Student: The target is the excreted virulence factor EspC from Micromonosporaceae, possibly one domain of it: MPNVEEVKLNVAASVDQTQRALQTLRGVTDAFDEALTRLRFTAIGSAHPSIMDAIANLEQARSRLDEAQSLASNALSSADNFRSMV

The starting minibinder is: GPPPRARRLRRRFRRLKAEAFELLDAAARYYGDDPYKVQAIKDSVRHGERKLDRRYNDPDADSRALERLYERLIGVLEDGIAAFREFERRRRAA

Computed backbone of the complex, before any changes:
């Protein structure tokens, strides 16, 4: 079995990687919000099916990003609980 | 308080938001479009505004990052307003 110090190092590295990934996800989320706003403006007076399909897909992608951020934050909380016990 | 540039960008953002919302309220009269389209745009802008306001009021926020966010959302509003006005020009010319 890996010793406690080795496990602590691996968990700390994973926490750091996850925190950096969350920063990147915020940037991606902002980009999707901006793209959605632009497309919604474009759809005024022109409900072309292709534009409406693009909006719907981006909305679903945006929702999935929220889910990923929540799960990653929960993982960070669990990792912090483990680190505080050892 | 916030740096002078961030204050100027916030004022510009608020002016553009007011202009965009006036145009969007007119859109229901011109297009007969689904009110959900107009509301969705307003909600998108309000969502962006909430993100900006949280950072604007945070004394620990990175001021350059805040300024970049204002600049991007201002650009989105400017492009949206321009696209809407171009559509109006074409409709009136037809």
């Amino acid at each position: 079995m890996p010793n406690v110090e080795e496990v602590k190092l691996n968990v700390a590295a994973s926490v750091d990687q996850t925190q950096r990934a969350l920063q990147t996800l915020r940037g991606v989320t902002d980009a999707f919000d901006e793209a959605l706003t632009r497309l919604r403006f474009t759809a005024i007076g022109s409900a072309h099916p292709s534009i409406m399909d693009a909006i719907a897909n981006l909305e679903q992608a945006r929702s999935r990003l929220d889910e990923a951020q929540s799960l990653a934050s929960n993982a960070l909380s669990s990792a912090d609980n483990f680190r505080s016990m050892v | 308080g916030p740096p002078p540039r961030a204050r100027r960008l916030r004022r510009r953002f608020r002016r553009l938001k007011a202009e965009a919302f006036e145009l969007l309220d007119a859109a229901a009269r011109y297009y007969g479009d689904d009110p959900y389209k107009v509301q969705a745009i307003k909600d998108s802008v309000r969502h962006g505004e909430r993100k900006l306001d949280r950072r604007y009021n945070d004394p620990d926020a990175d001021s350059r990052a805040l300024e970049r966010l204002y600049e991007r959302l201002i650009g989105v509003l400017e492009d949206g307003i321009a696209a809407f006005r171009e559509f109006e020009r074409r409709r009136r010319a037809a």

Tutor: All structures and changes in binding described here are predictions, not measurements.

Student: What happens when the first round mutates binder histidine 47 to asparagine and isoleucine 81 to tryptophan?

Tutor: The modelled interface deteriorates. His47 hydrogen-bonds to target Asp33, while Ile81 grazes target Phe41. The variant cannot be placed reliably, so a lost bond or an oversized ring is only a guess.

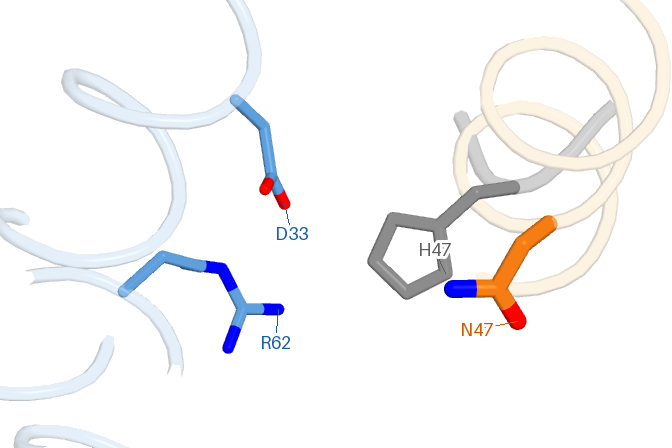
Histidine 47 to asparagine, overlaid near target Asp33 and Arg62, with the old side chain gray, the new orange and target residues blue. Throughout, dashed lines are the polar contacts of just the one model drawn; the description keeps to bonds found in a majority of the models.

Student: What about tyrosine 31 to isoleucine with phenylalanine 84 to glutamate?

Tutor: That is predicted to be deleterious. Both original rings rest against target Ile44. The new binding arrangement is uncertain, but a carboxylate probably suits that hydrophobic neighbor poorly.

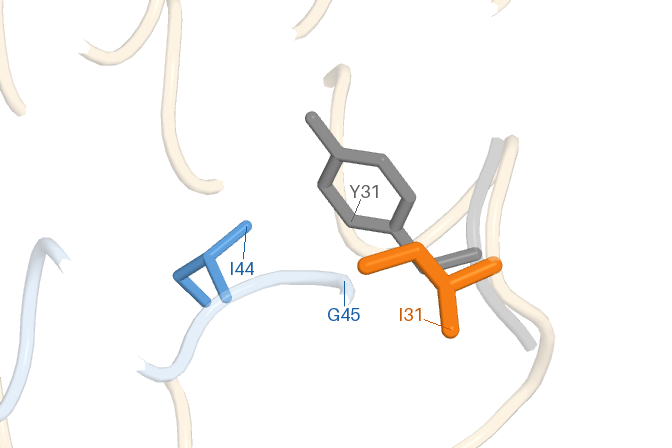
Tyrosine 31 to isoleucine, overlaid near target Ile44 and Gly45.

Student: And isoleucine 41 to glutamine with lysine 51 to glutamate?

Tutor: The modelled interface deteriorates, leaving no dependable placement. Binder Ile41 lies against target Arg40, Phe41 and Ile44, and Lys51 forms salt bridges with target Asp30 and Asp33. Added polarity or charge repulsion could each be responsible.

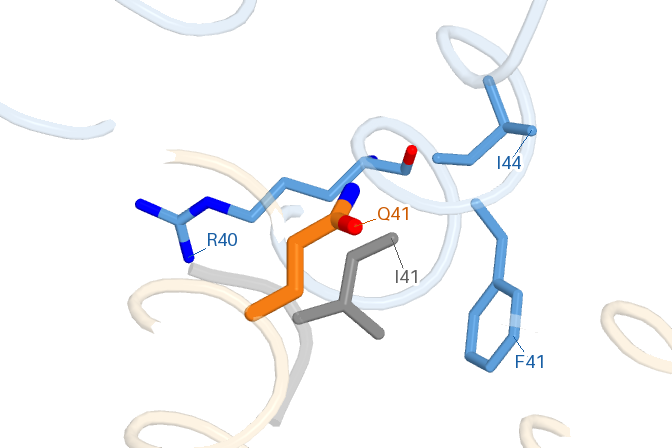
Isoleucine 41 to glutamine, overlaid near target Arg40, Phe41 and Ile44.

Student: How do tyrosine 31 to arginine and isoleucine 41 to tyrosine fare?

Tutor: They are predicted to be deleterious, so the start remains the incumbent. Both replace residues touching target Ile44. Charge or bulk may disturb that patch, though the new geometry is unresolved.

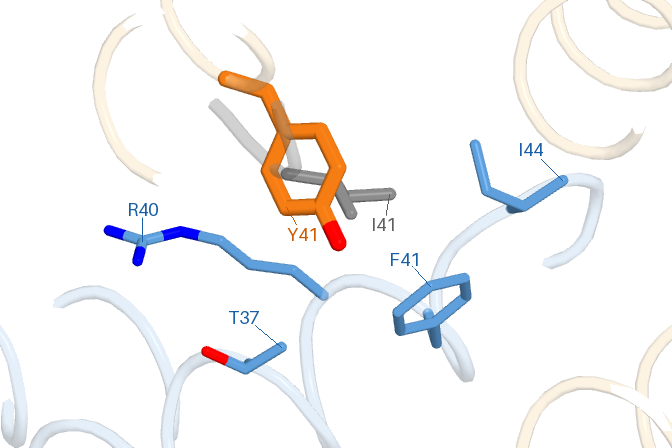
Isoleucine 41 to tyrosine, overlaid near target Thr37, Arg40, Phe41 and Ile44.

Student: What does leucine 73 to tryptophan do?

Tutor: The modelled interface improves greatly, and this becomes the incumbent. Leu73, in the binder's third helix, makes no consistent target contact, whereas tryptophan reaches target Asp33, Glu34 and Thr37. Its broad ring probably fills vacant space against the carbon portions of these polar residues.

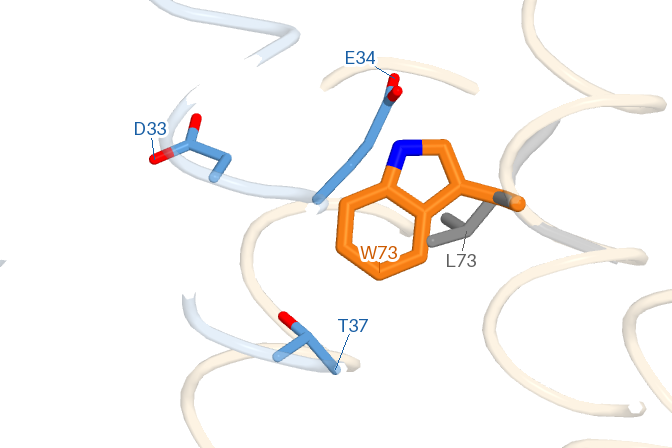
Leucine 73 to tryptophan, with target Asp33, Glu34 and Thr37.

Student: And leucine 69 to arginine with valine 76 to tyrosine?

Tutor: The pair is predicted to be strongly deleterious and is dropped. Arg69 gains a salt bridge to target Asp30. Tyr76 hydrogen-bonds to target Glu34 but loses valine's contact with target Thr37, and binder Leu24, Arg72 and Trp73 all lose some packing. The new polar bonds apparently cannot repay a disturbed fit.

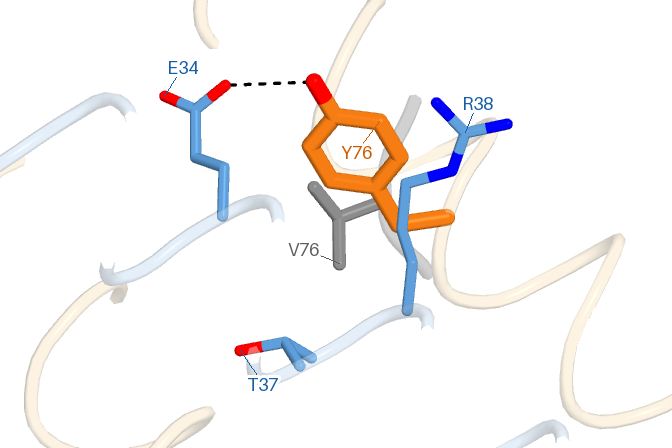
Valine 76 to tyrosine, with target Glu34, Thr37 and Arg38.

Student: What comes of aspartate 33 to alanine with isoleucine 41 to valine?

Tutor: The modelled interface improves, and both mutations are kept. In the binder's loop, Ala33 gives up a hydrogen bond to the backbone of target Gly45. Val41, in the second helix, retains isoleucine's partners, while binder Leu24 and Val38 gain contact with target Ile44, and Lys37 with target Met52. Smaller side chains may let this region settle closer, though neither mutation can be credited alone.

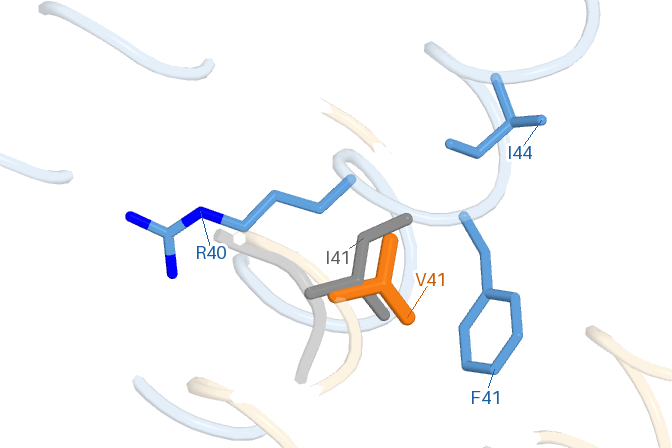
Isoleucine 41 to valine, with target Arg40, Phe41 and Ile44.

Student: The next round takes leucine 69 to phenylalanine and phenylalanine 84 to leucine. What happens?

Tutor: It is predicted to be beneficial, and both join the incumbent. Phe69 meets target Asp30 as leucine does, while Leu84 keeps target Ile44 and adds Phe41. Binder Ala20 and Val45 also reach target Phe41, though Leu24 leaves it. Fuller coverage of this hydrophobic patch may explain the joint gain.

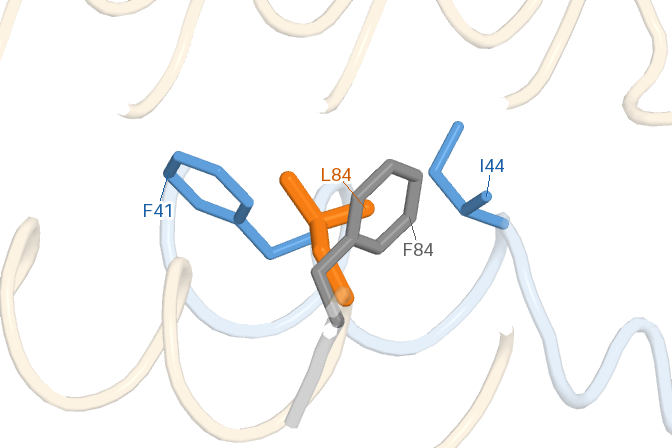
Phenylalanine 84 to leucine, with target Phe41 and Ile44.

Student: What about valine 41 to alanine?

Tutor: It is predicted to be neutral, so valine stays. Alanine keeps target Arg40 but loses Phe41 and Ile44. Binder Leu77 also leaves target Phe41, while Leu24 returns to it, perhaps compensating.

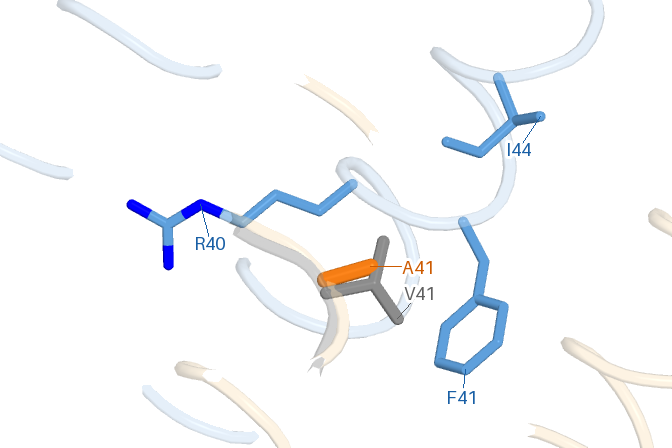
Valine 41 to alanine, with target Arg40, Phe41 and Ile44.

Student: And arginine 55 to aspartate?

Tutor: The modelled interface is essentially unchanged, and the incumbent stands. Arginine's salt bridge to target Asp30 disappears with nothing replacing it, so that bridge seems dispensable.

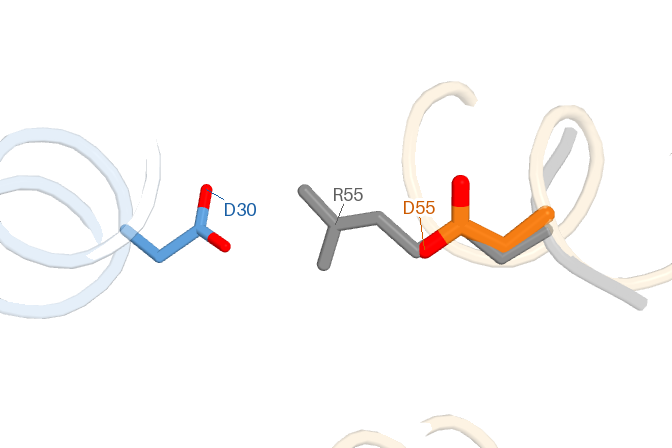
Arginine 55 to aspartate, with target Asp30.

Student: How does phenylalanine 87 to leucine fare?

Tutor: The prediction is neutral, and phenylalanine remains. Leucine still touches target Gly45 but no longer Ile44, which other binder residues may cover well enough.

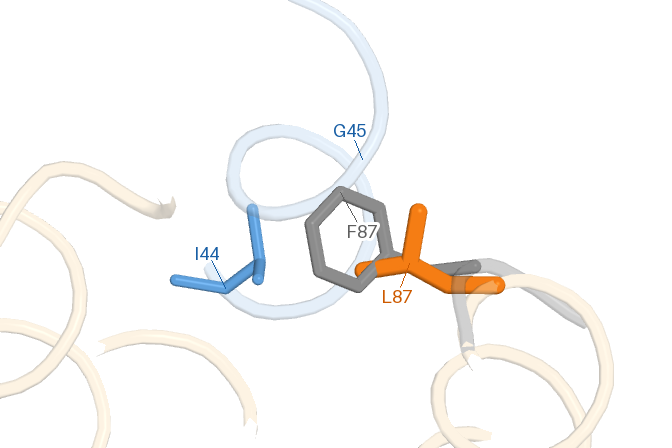
Phenylalanine 87 to leucine, with target Ile44 and Gly45.

Student: What of arginine 72 to lysine with valine 76 to lysine?

Tutor: The modelled interface deteriorates. The salt bridge to target Glu34 passes from binder position 72 to 76, but valine's packing against target Thr37 and Arg38 is lost. Lys76 also sits near that arginine's positive charge, a plausible further cost.

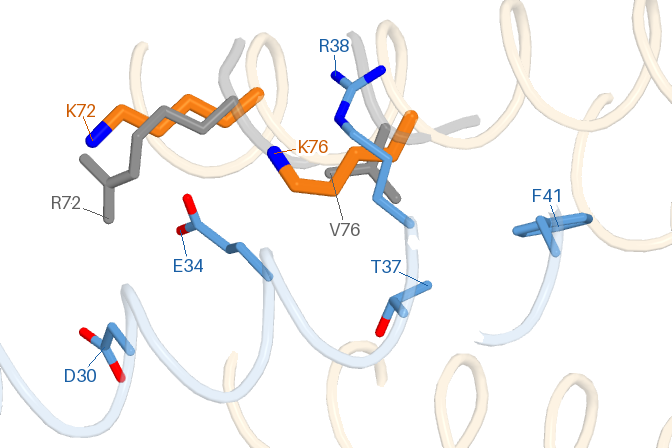
Arginine 72 and valine 76 to lysine, with target Glu34, Thr37 and Arg38.

Student: And lysine 37 to phenylalanine?

Tutor: That is predicted to be neutral and is not kept. The ring retains target Met52 and adds Ala47 in a target loop. The contacts do not explain why this brings no gain.

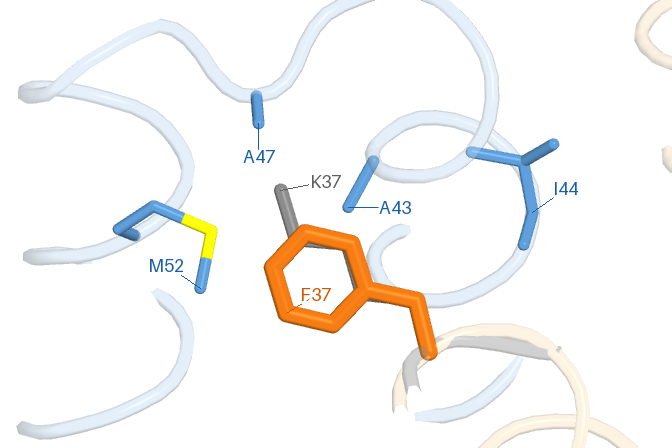
Lysine 37 to phenylalanine, with target Ala47 and Met52.

Student: What follows from arginine 72 to methionine with tryptophan 73 to histidine?

Tutor: Together they are predicted to be deleterious. Met72 still touches target Glu34 but cannot form a salt bridge. His73 hydrogen-bonds to that glutamate yet loses tryptophan's contact with target Thr37. Either loss could matter.

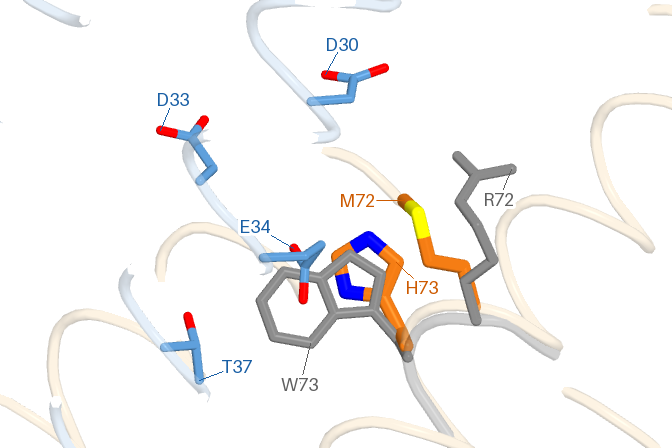
Arginine 72 to methionine and tryptophan 73 to histidine, with target Asp33, Glu34 and Thr37.

Student: How about valine 38 to tyrosine with valine 41 to methionine?

Tutor: The modelled interface deteriorates. Tyr38 makes fuller contact with target Ile44, but Met41 trades that residue for target Thr37, and binder Lys37 leaves target Met52. The added bulk may hinder close seating of the second helix.

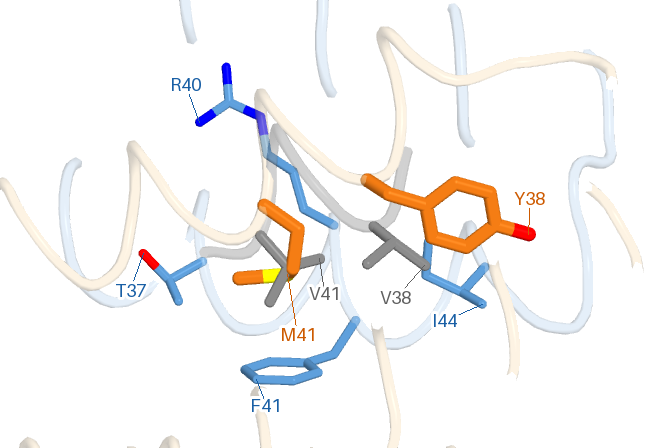
Valine 38 to tyrosine and valine 41 to methionine, with target Thr37, Arg40, Phe41 and Ile44.

Student: And lysine 37 to phenylalanine with valine 76 to tyrosine?

Tutor: This round is predicted to be deleterious. Phe37 keeps target Met52 and is neutral alone, which points to Tyr76. The tyrosine again bonds to target Glu34 while losing Thr37, suggesting that compact valine fits better.

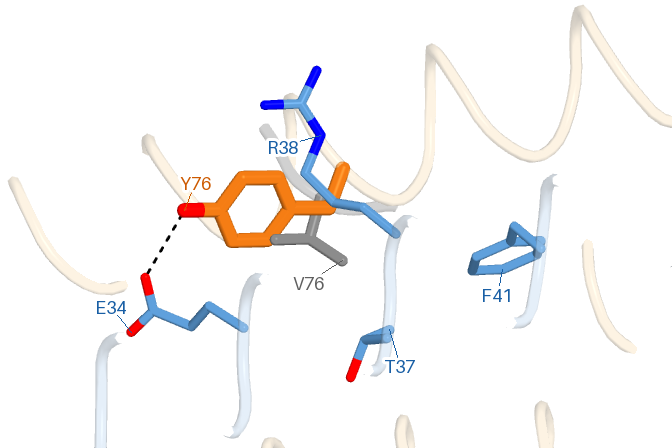
Valine 76 to tyrosine, with target Glu34, Thr37, Arg38 and Phe41.

Student: Which design is best overall?

Tutor: The incumbent carrying Ala33, Val41, Phe69, Trp73 and Leu84, whose confidently modelled interface improves greatly on the start: GPPPRARRLRRRFRRLKAEAFELLDAAARYYGADPYKVQAVKDSVRHGERKLDRRYNDPDADSRALERFYERWIGVLEDGIAALREFERRRRAA

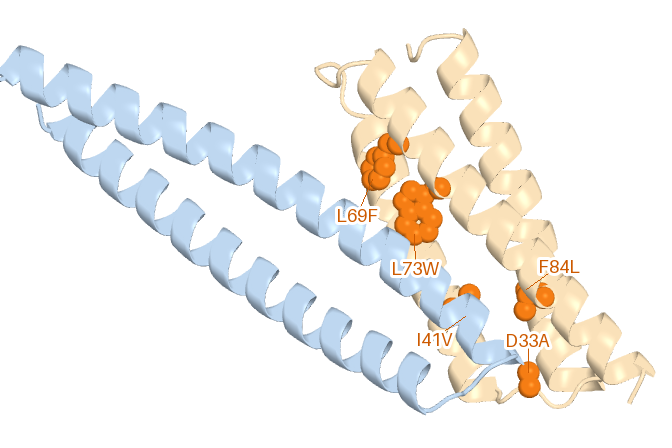
The whole final complex, target pale blue and binder pale orange, with side chains that differ from the start as orange spheres.

Student: What does this target want from a binder?

Tutor: The predictions favor hydrophobic cover for target Phe41 and Ile44, supplied by binder Ala20, Leu24, Val41, Val45, Leu77, Leu84 and Phe87. They favor a large aromatic at binder position 73, the only isolated gain, and compact nonpolar side chains at 41 and 76. Around these, binder Ser44 and His47 provide hydrogen bonds, Lys51 and Arg72 pair with the target's acidic residues, and Asp79 pairs with target Arg38.

They disfavor tyrosine or lysine at binder position 76, bulky or polar residues at 41, and glutamate at 51 or 84, although that evidence comes from paired mutations. Across these rounds, a new hydrogen bond or salt bridge is not predicted to pay when it comes with lost packing against target Thr37.